# Shaping a minibinder against a bacterial acyl dehydratase

A proline, set beside a phenylalanine in a surface loop, is the landmark of this site on the target, a bacterial acyl dehydratase. The design modelled against it was a helical minibinder of 84 residues.

Target sequence: MNCVLYTPAFCKTLVAGNYTIDCCMMVRKYFDDFVLEETRETYGRTITETDIVIHAGQTGDFFPHHMDAEWCKAQPFGQRMAHGTLIFSVAVGLTAGAINEVAMTYGYERLRFIKPVFIGDTITVKVTIKDLKDHKKPGFGLVTELVEAFNQRKETVMVCEHILLAQKK

Starting binder: MSREEMKKAVIEVAKKYGLTELIKHADEIVDAILENGGKLTPEVMQKMFKIAASGLTADNPDSTFAGMYMSLNKALKELKEILA

In silico complex, binder last:
């Protein structure tokens, strides 16, 4: 099939009969390039037992809700749930394309977990540019992105605001 | 306990803890309890969880998994005592 176009457009010159390709640098997106209310969506990522185990091992969060399948069978939710922080981390990874040489994460605000995520659920993320304002440091602006994560049933599982500090042209 | 008494108990507990979806689906919950010997078995609790969670939405800033789950746990504990 046709997967050839996954590469960003940073191709390089032929030099002395040899073809070299400089790395696929993220497209530089200056503060001035962000458009209010513009959206983007990501491909999906299925949450696995392995994801939960690795996240627990890295964070130290081994609470029974995530780790004890037998205990969970007796609970209202019935099965192990993914950590909310795992879902947030997955969403960060899926949306990392907004980070580039001239725009870096300033922070996150108002992180909320809405519906639970279980093993086997697939997460997609929608990003909407909600606010653009000047930063007090000259030559920079703050971009507020609304980040919404959905499961395969299009139900919202997590929402937050991603704040980028972006350089002006 | 009669079906009507059980339904009244479910609605009263749901109102106490702000679980509006349980109120809307009270007949379905009561039917599940009766099919399970008048007890809050894991099957009944999981049905109640799914009903309560169906009302969670990002549009309401007070709508969170944590808030719903904490309220549901209190409601389930109280309802277990009523049904005992």

The structures were all computed, so every effect on binding is a prediction and not a measurement.

At the start, binder Gln46 and Phe49 in helix 3, with Tyr69 and Leu76 in helix 4, gathered around that proline, target Pro76. A second target loop, Arg112 to Pro116, met binder Phe65 and the connecting loop between those helices. Each mutant was made from, and compared with, the baseline, meaning the best design up to that point.

## Around the target's two loops

With Q46N+L56F, the binder was predicted to grip the target worse. Binder Gln46 had hydrogen-bonded to the backbone of target Lys73 and rested against Pro76 and Gly78, whereas the shorter asparagine bonded only to the Pro76 backbone. In the connecting loop, Phe56 merely grazed target Ile114 and Lys115, where leucine had sat snugly. Either loss could have been responsible.

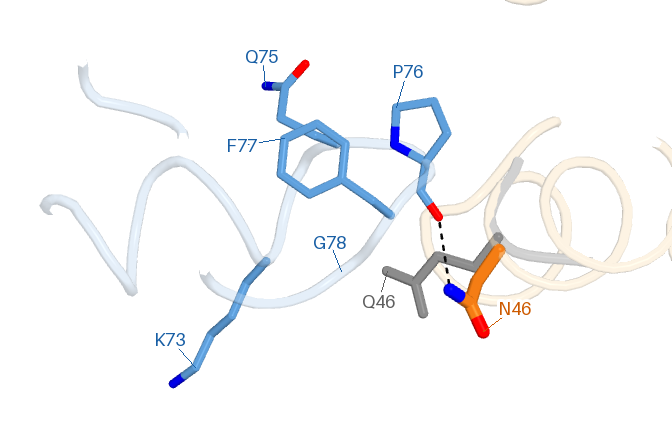
Q46N beside target Lys73, Pro76 and Gly78, with the old side chain gray, the new one orange and target residues blue. These views use one predicted model apiece and draw its polar contacts as dashes; only those that persist from model to model count as bonds in the text.

In silico, the affinity of F65M was on par with the baseline. Methionine at this helix 4 position still lay against target Met81 and Pro116, added Lys115, and kept the main-chain hydrogen bonds to Phe113 and Ile114. Those bonds need no aromatic ring, which may explain the tolerance. Phe65 was retained.

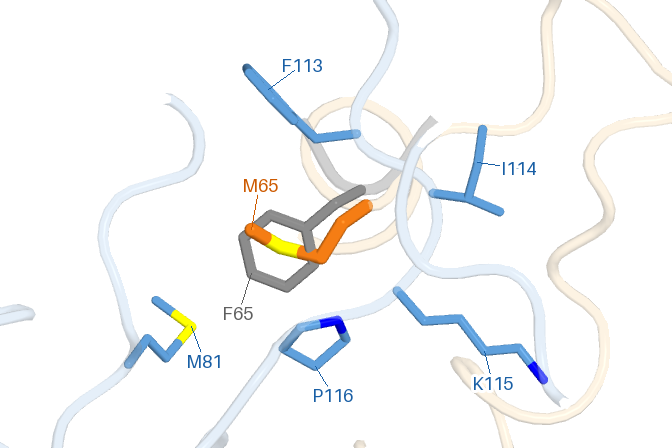
F65M with target Met81 and Phe113 through Pro116.

I'd call F49W+T57L a predicted loss for binding. Binder Trp49 met target Pro76, Phe77 and Pro116 as phenylalanine had, and loop position 57 stayed marginal. Nearby, binder Tyr69 gained a hydrogen bond to target Gln75, but binder Gln46 lost its hold on target Lys73, Pro76 and Gly78. The larger ring may have displaced helix 3, though its effect was not isolated.

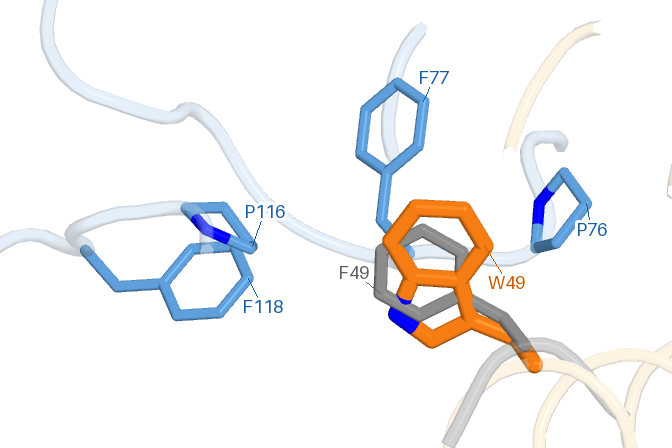
F49W among target Pro76, Phe77, Pro116 and Phe118.

According to the prediction, L56E+F65V bound no differently from the baseline, and it was set aside. Binder Val65 left target Met81 but kept its main-chain bonds. Binder Glu56 still leaned on target Ile114, and the binder backbone at 53, 54 and 56 gained hydrogen bonds to target Lys115. Gains and losses may have cancelled.

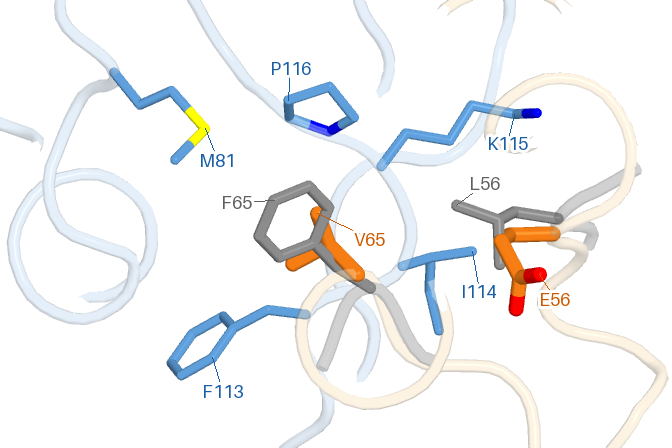
L56E+F65V with target Met81, Ile114, Lys115 and Pro116.

With G67N+Y69L, both in helix 4, the modelled grip was about the same, so the baseline stood. Position 67 had no lasting target contact either way. Binder Leu69 kept target Phe77 but gave up Pro76, which binder Leu72 picked up, perhaps in compensation. Hydrogen bonds from binder Gln46 and Asn60 also disappeared without a net penalty.

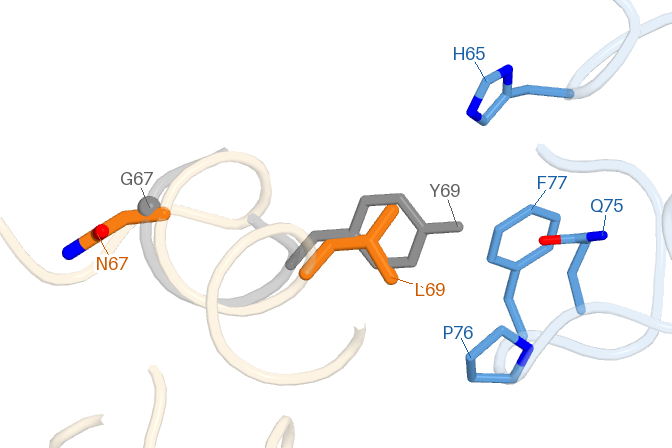
G67N+Y69L near target His65, Gln75, Pro76 and Phe77.

The computed affinity of F65Y matched the baseline, and the edit was not kept. Tyrosine lost target Met81 and lay along Phe113 to Pro116, with the main-chain bonds intact. As with methionine and valine, backbone pairing seemed to matter more than the exact shape of the side chain.

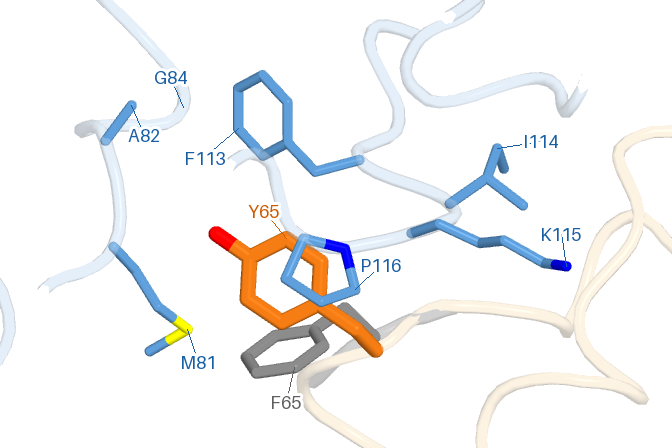
F65Y with target Met81, Ala82, Gly84 and Phe113 through Pro116.

I'd call F49V a heavy loss for predicted binding. The binder's phenylalanine had bridged both target loops, touching Pro76 and Phe77 on one and Pro116 on the other. With valine, the binder could not be placed reliably at all. Aromatic faces stack well on proline rings, and valine was probably too short to span the gap.

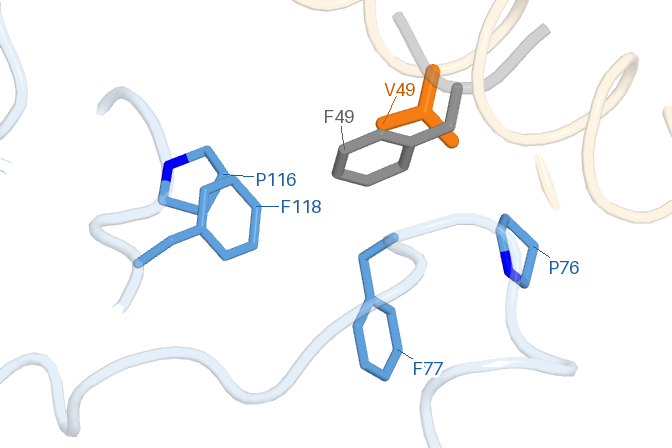
F49V shown with target Pro76, Phe77, Pro116 and Phe118.

## The connecting loop and its flanking helices

By the prediction, L56I bound worse than the baseline. Binder Leu56 had covered target Ile114 and Lys115, while isoleucine kept only Ile114. The two are alike in size and greasiness, so shape was the likely cause: branching next to the backbone may have cost the reach to the lysine.

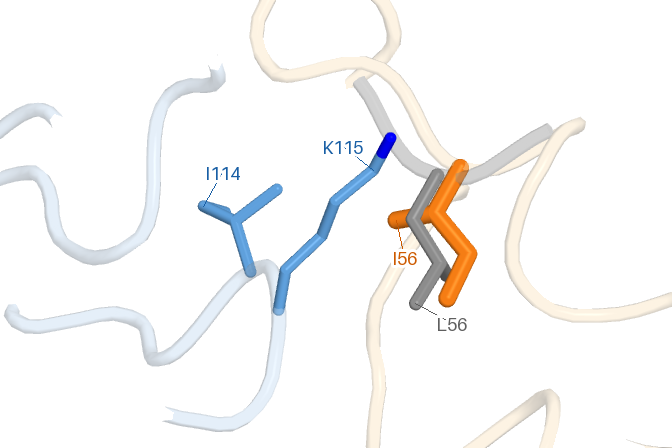
L56I beside target Ile114 and Lys115.

With L56Q+L76W, the binder was expected to hold the target less well. Binder Gln56 still met target Ile114 and Lys115, and Trp76 in helix 4 still met target Pro76. However, binder Gln46 lost target Lys73 and Gly78, and binder Tyr69 came off the proline. New connecting-loop contacts with target Val159 and Arg112 evidently did not compensate. Crowding by tryptophan was plausible, but so was a cost from the more polar glutamine.

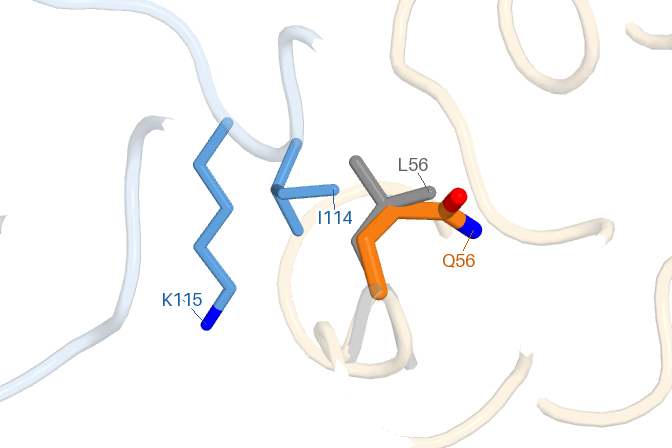
L56Q beside target Ile114 and Lys115.

In silico, P42V improved affinity over the baseline and was carried forward. Binder Pro42, in helix 3, had only brushed target Lys73 and Ala74, whereas valine settled against Ala74, a natural partner for a small nonpolar group. Binder Ala58 also gained target Val159, while binder Gln46 lost target Gly78, so a subtle reseating may have contributed.

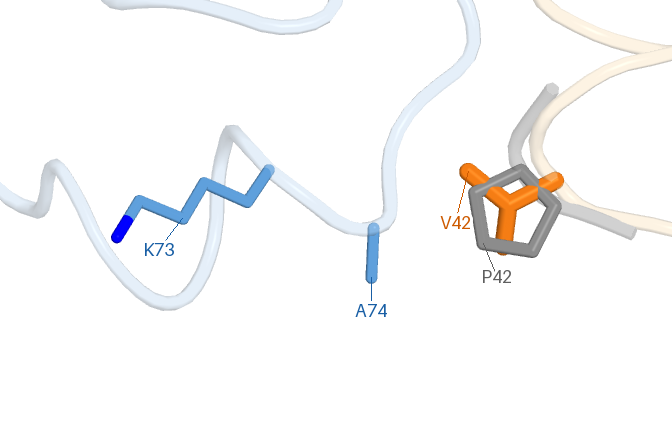
P42V next to target Lys73 and Ala74.

I'd call T64N neutral for predicted binding, and the P42V baseline stayed. Thr64, at the end of the connecting loop, had skimmed target Arg112, Phe113 and Ile114, and asparagine skimmed just the latter two. Neither side chain seemed engaged enough to matter.

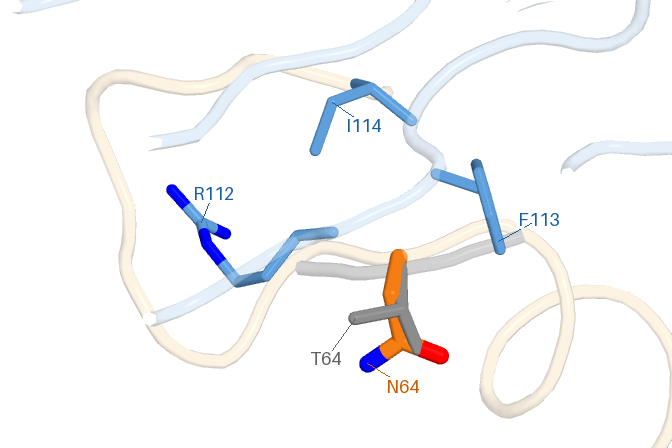
T64N near target Arg112, Phe113 and Ile114.

According to the prediction, A53Y+T57M bound more weakly than the baseline. Ala53 in helix 3 had scarcely reached target Lys115. Tyrosine pressed on target Lys115 and Pro116 and hydrogen-bonded to Arg153 and Glu155, while binder Met57 stayed peripheral. Yet binder Phe49 lost target Pro116, and binder Ala58 lost target Val159. The bulky ring may have won its contacts at the expense of better ones, though methionine could not be excluded as the cause.

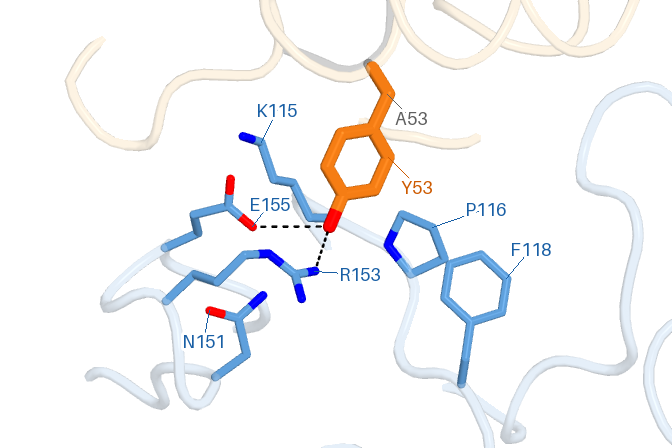
A53Y with target Lys115, Pro116, Arg153 and Glu155.

With K39E+A53V, the binder gripped better in the model, and both edits joined P42V in the baseline. Where alanine had fallen short, binder Val53 rested on target Lys115 and Pro116 without dislodging binder Phe49. Position 39, in a binder loop, made no stable target contact as lysine or glutamate. The compact valine offered the visible explanation, but it was never tested alone, and the charge reversal might have acted at a distance.

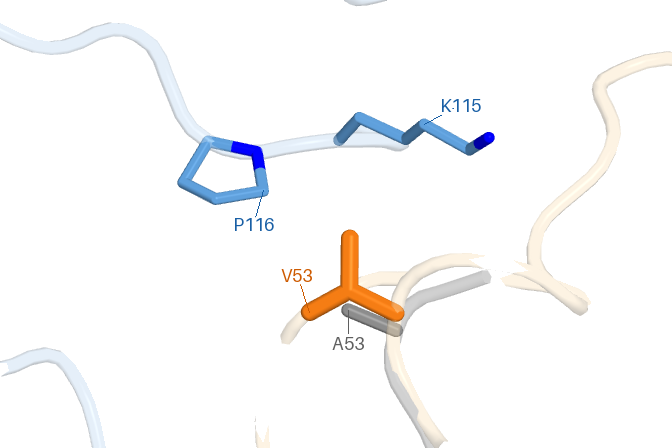
A53V beside target Lys115 and Pro116.

## The rim and the region around target Arg112

The calculated affinity of L76I was level with the baseline, and leucine stayed. By this stage binder Leu76 made only glancing contact with target Pro76, as did isoleucine, so there was probably little packing to gain or lose.

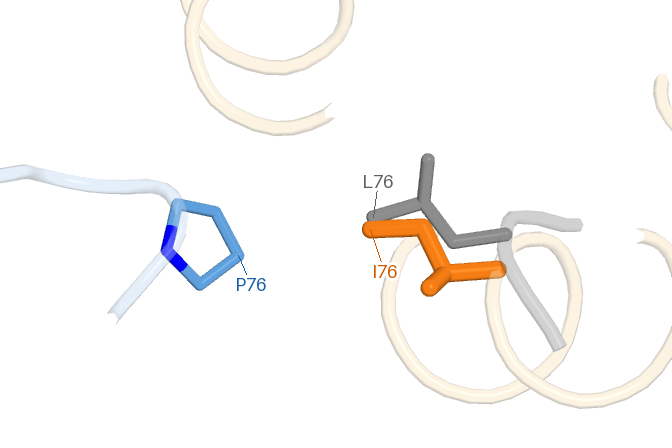
Binder edit L76I near target Pro76.

I'd call T64N, tried again on the newer baseline, neutral once more in the model. This time binder Thr64 had been resting on target Arg112, and asparagine traded that for a faint touch on Phe113 and Ile114. The arginine contact apparently contributed little. Threonine remained.

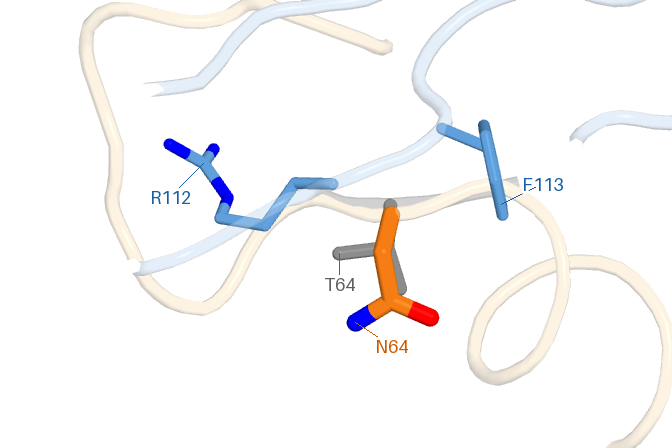
T64N with target Arg112 and Phe113.

The prediction had N60D+K77E binding no differently from the baseline, and neither edit was kept. Binder loop residue 60 hydrogen-bonded to target Arg112 through its backbone, which aspartate could do equally well. Binder position 77, in helix 4, had no persistent target partner before or after.

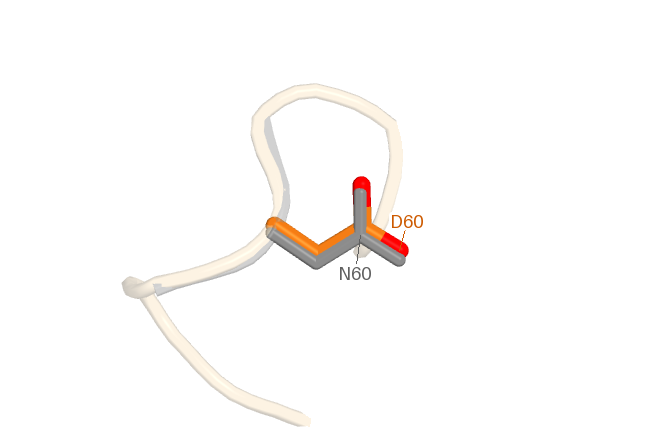
N60D, with no target residue close enough to be drawn.

With A58D+F65D, the predicted grip was far worse. Both binder positions kept their backbone hydrogen bonds. However, Asp58 put a carboxylate where alanine had nestled against target Thr156 and Val159, close to the like charge of target Glu148. Binder Asp65 lost the nonpolar contacts with target Met81 and Pro116. Repulsion and the cost of stripping water from charged groups were likely reasons, in unknown shares between the edits.

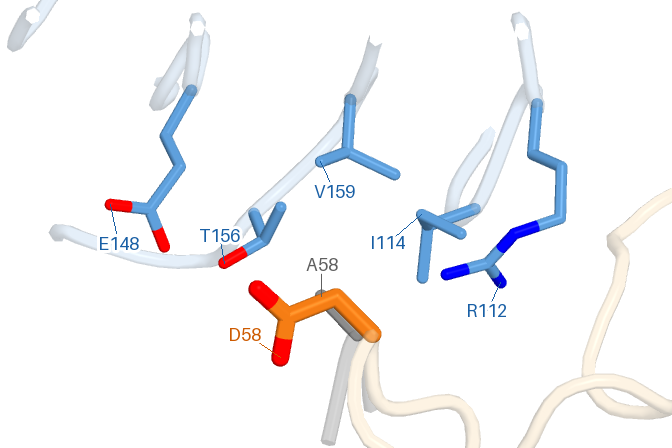
A58D among target Arg112, Ile114, Glu148, Thr156 and Val159.

In silico, L40V left affinity on par with the baseline and was not adopted. Neither leucine nor valine at this binder loop position engaged the target consistently, which fitted the lack of effect.

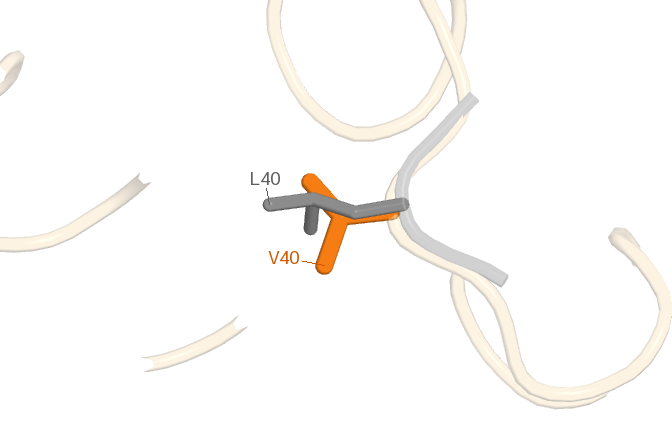
L40V, with no target residue within drawing range.

## The interface as a whole

The best design carried K39E+P42V+A53V. It was predicted to bind far better than the starting binder, and its interface was modelled with confidence.

Final binder: MSREEMKKAVIEVAKKYGLTELIKHADEIVDAILENGGELTVEVMQKMFKIAVSGLTADNPDSTFAGMYMSLNKALKELKEILA

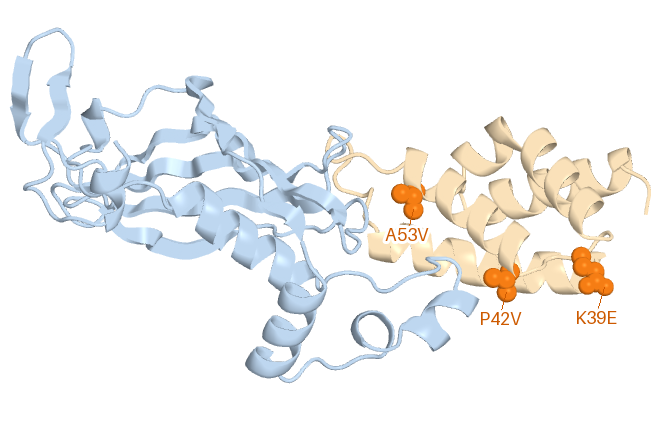
The final complex, with the target pale blue, the binder pale orange and side chains that differ from the start as orange spheres.

The predictions favored a binder that spans both target loops, with phenylalanine at 49 bridging target Pro76, Phe77 and Pro116. Around it they favored compact nonpolar side chains: valine at 42 against target Ala74, and valine at 53, which arrived together with Glu39, against target Lys115 and Pro116. Binder Gln46 and Tyr69 completed the hold on the target's Pro76 loop, although a mutant with leucine at 69 did as well.

Along target Arg112 to Ile114, the hydrogen bonds came from the binder's backbone at 58, 60 and 65. Position 65 accepted a range of nonpolar or aromatic side chains, and alanine suited 58. Leucine was preferred to isoleucine at 56, where glutamate was tolerated alongside F65V. The conservative swaps at binder positions 40, 64 and 76 made little difference.

Above all, the predictions argued against shrinking Phe49 to valine and against placing aspartates at 58 and 65 together. More tentatively, since each came with a second edit, they disfavored bulkier rings at 49, 53, 56 and 76, all of which coincided with existing contacts loosening or disappearing.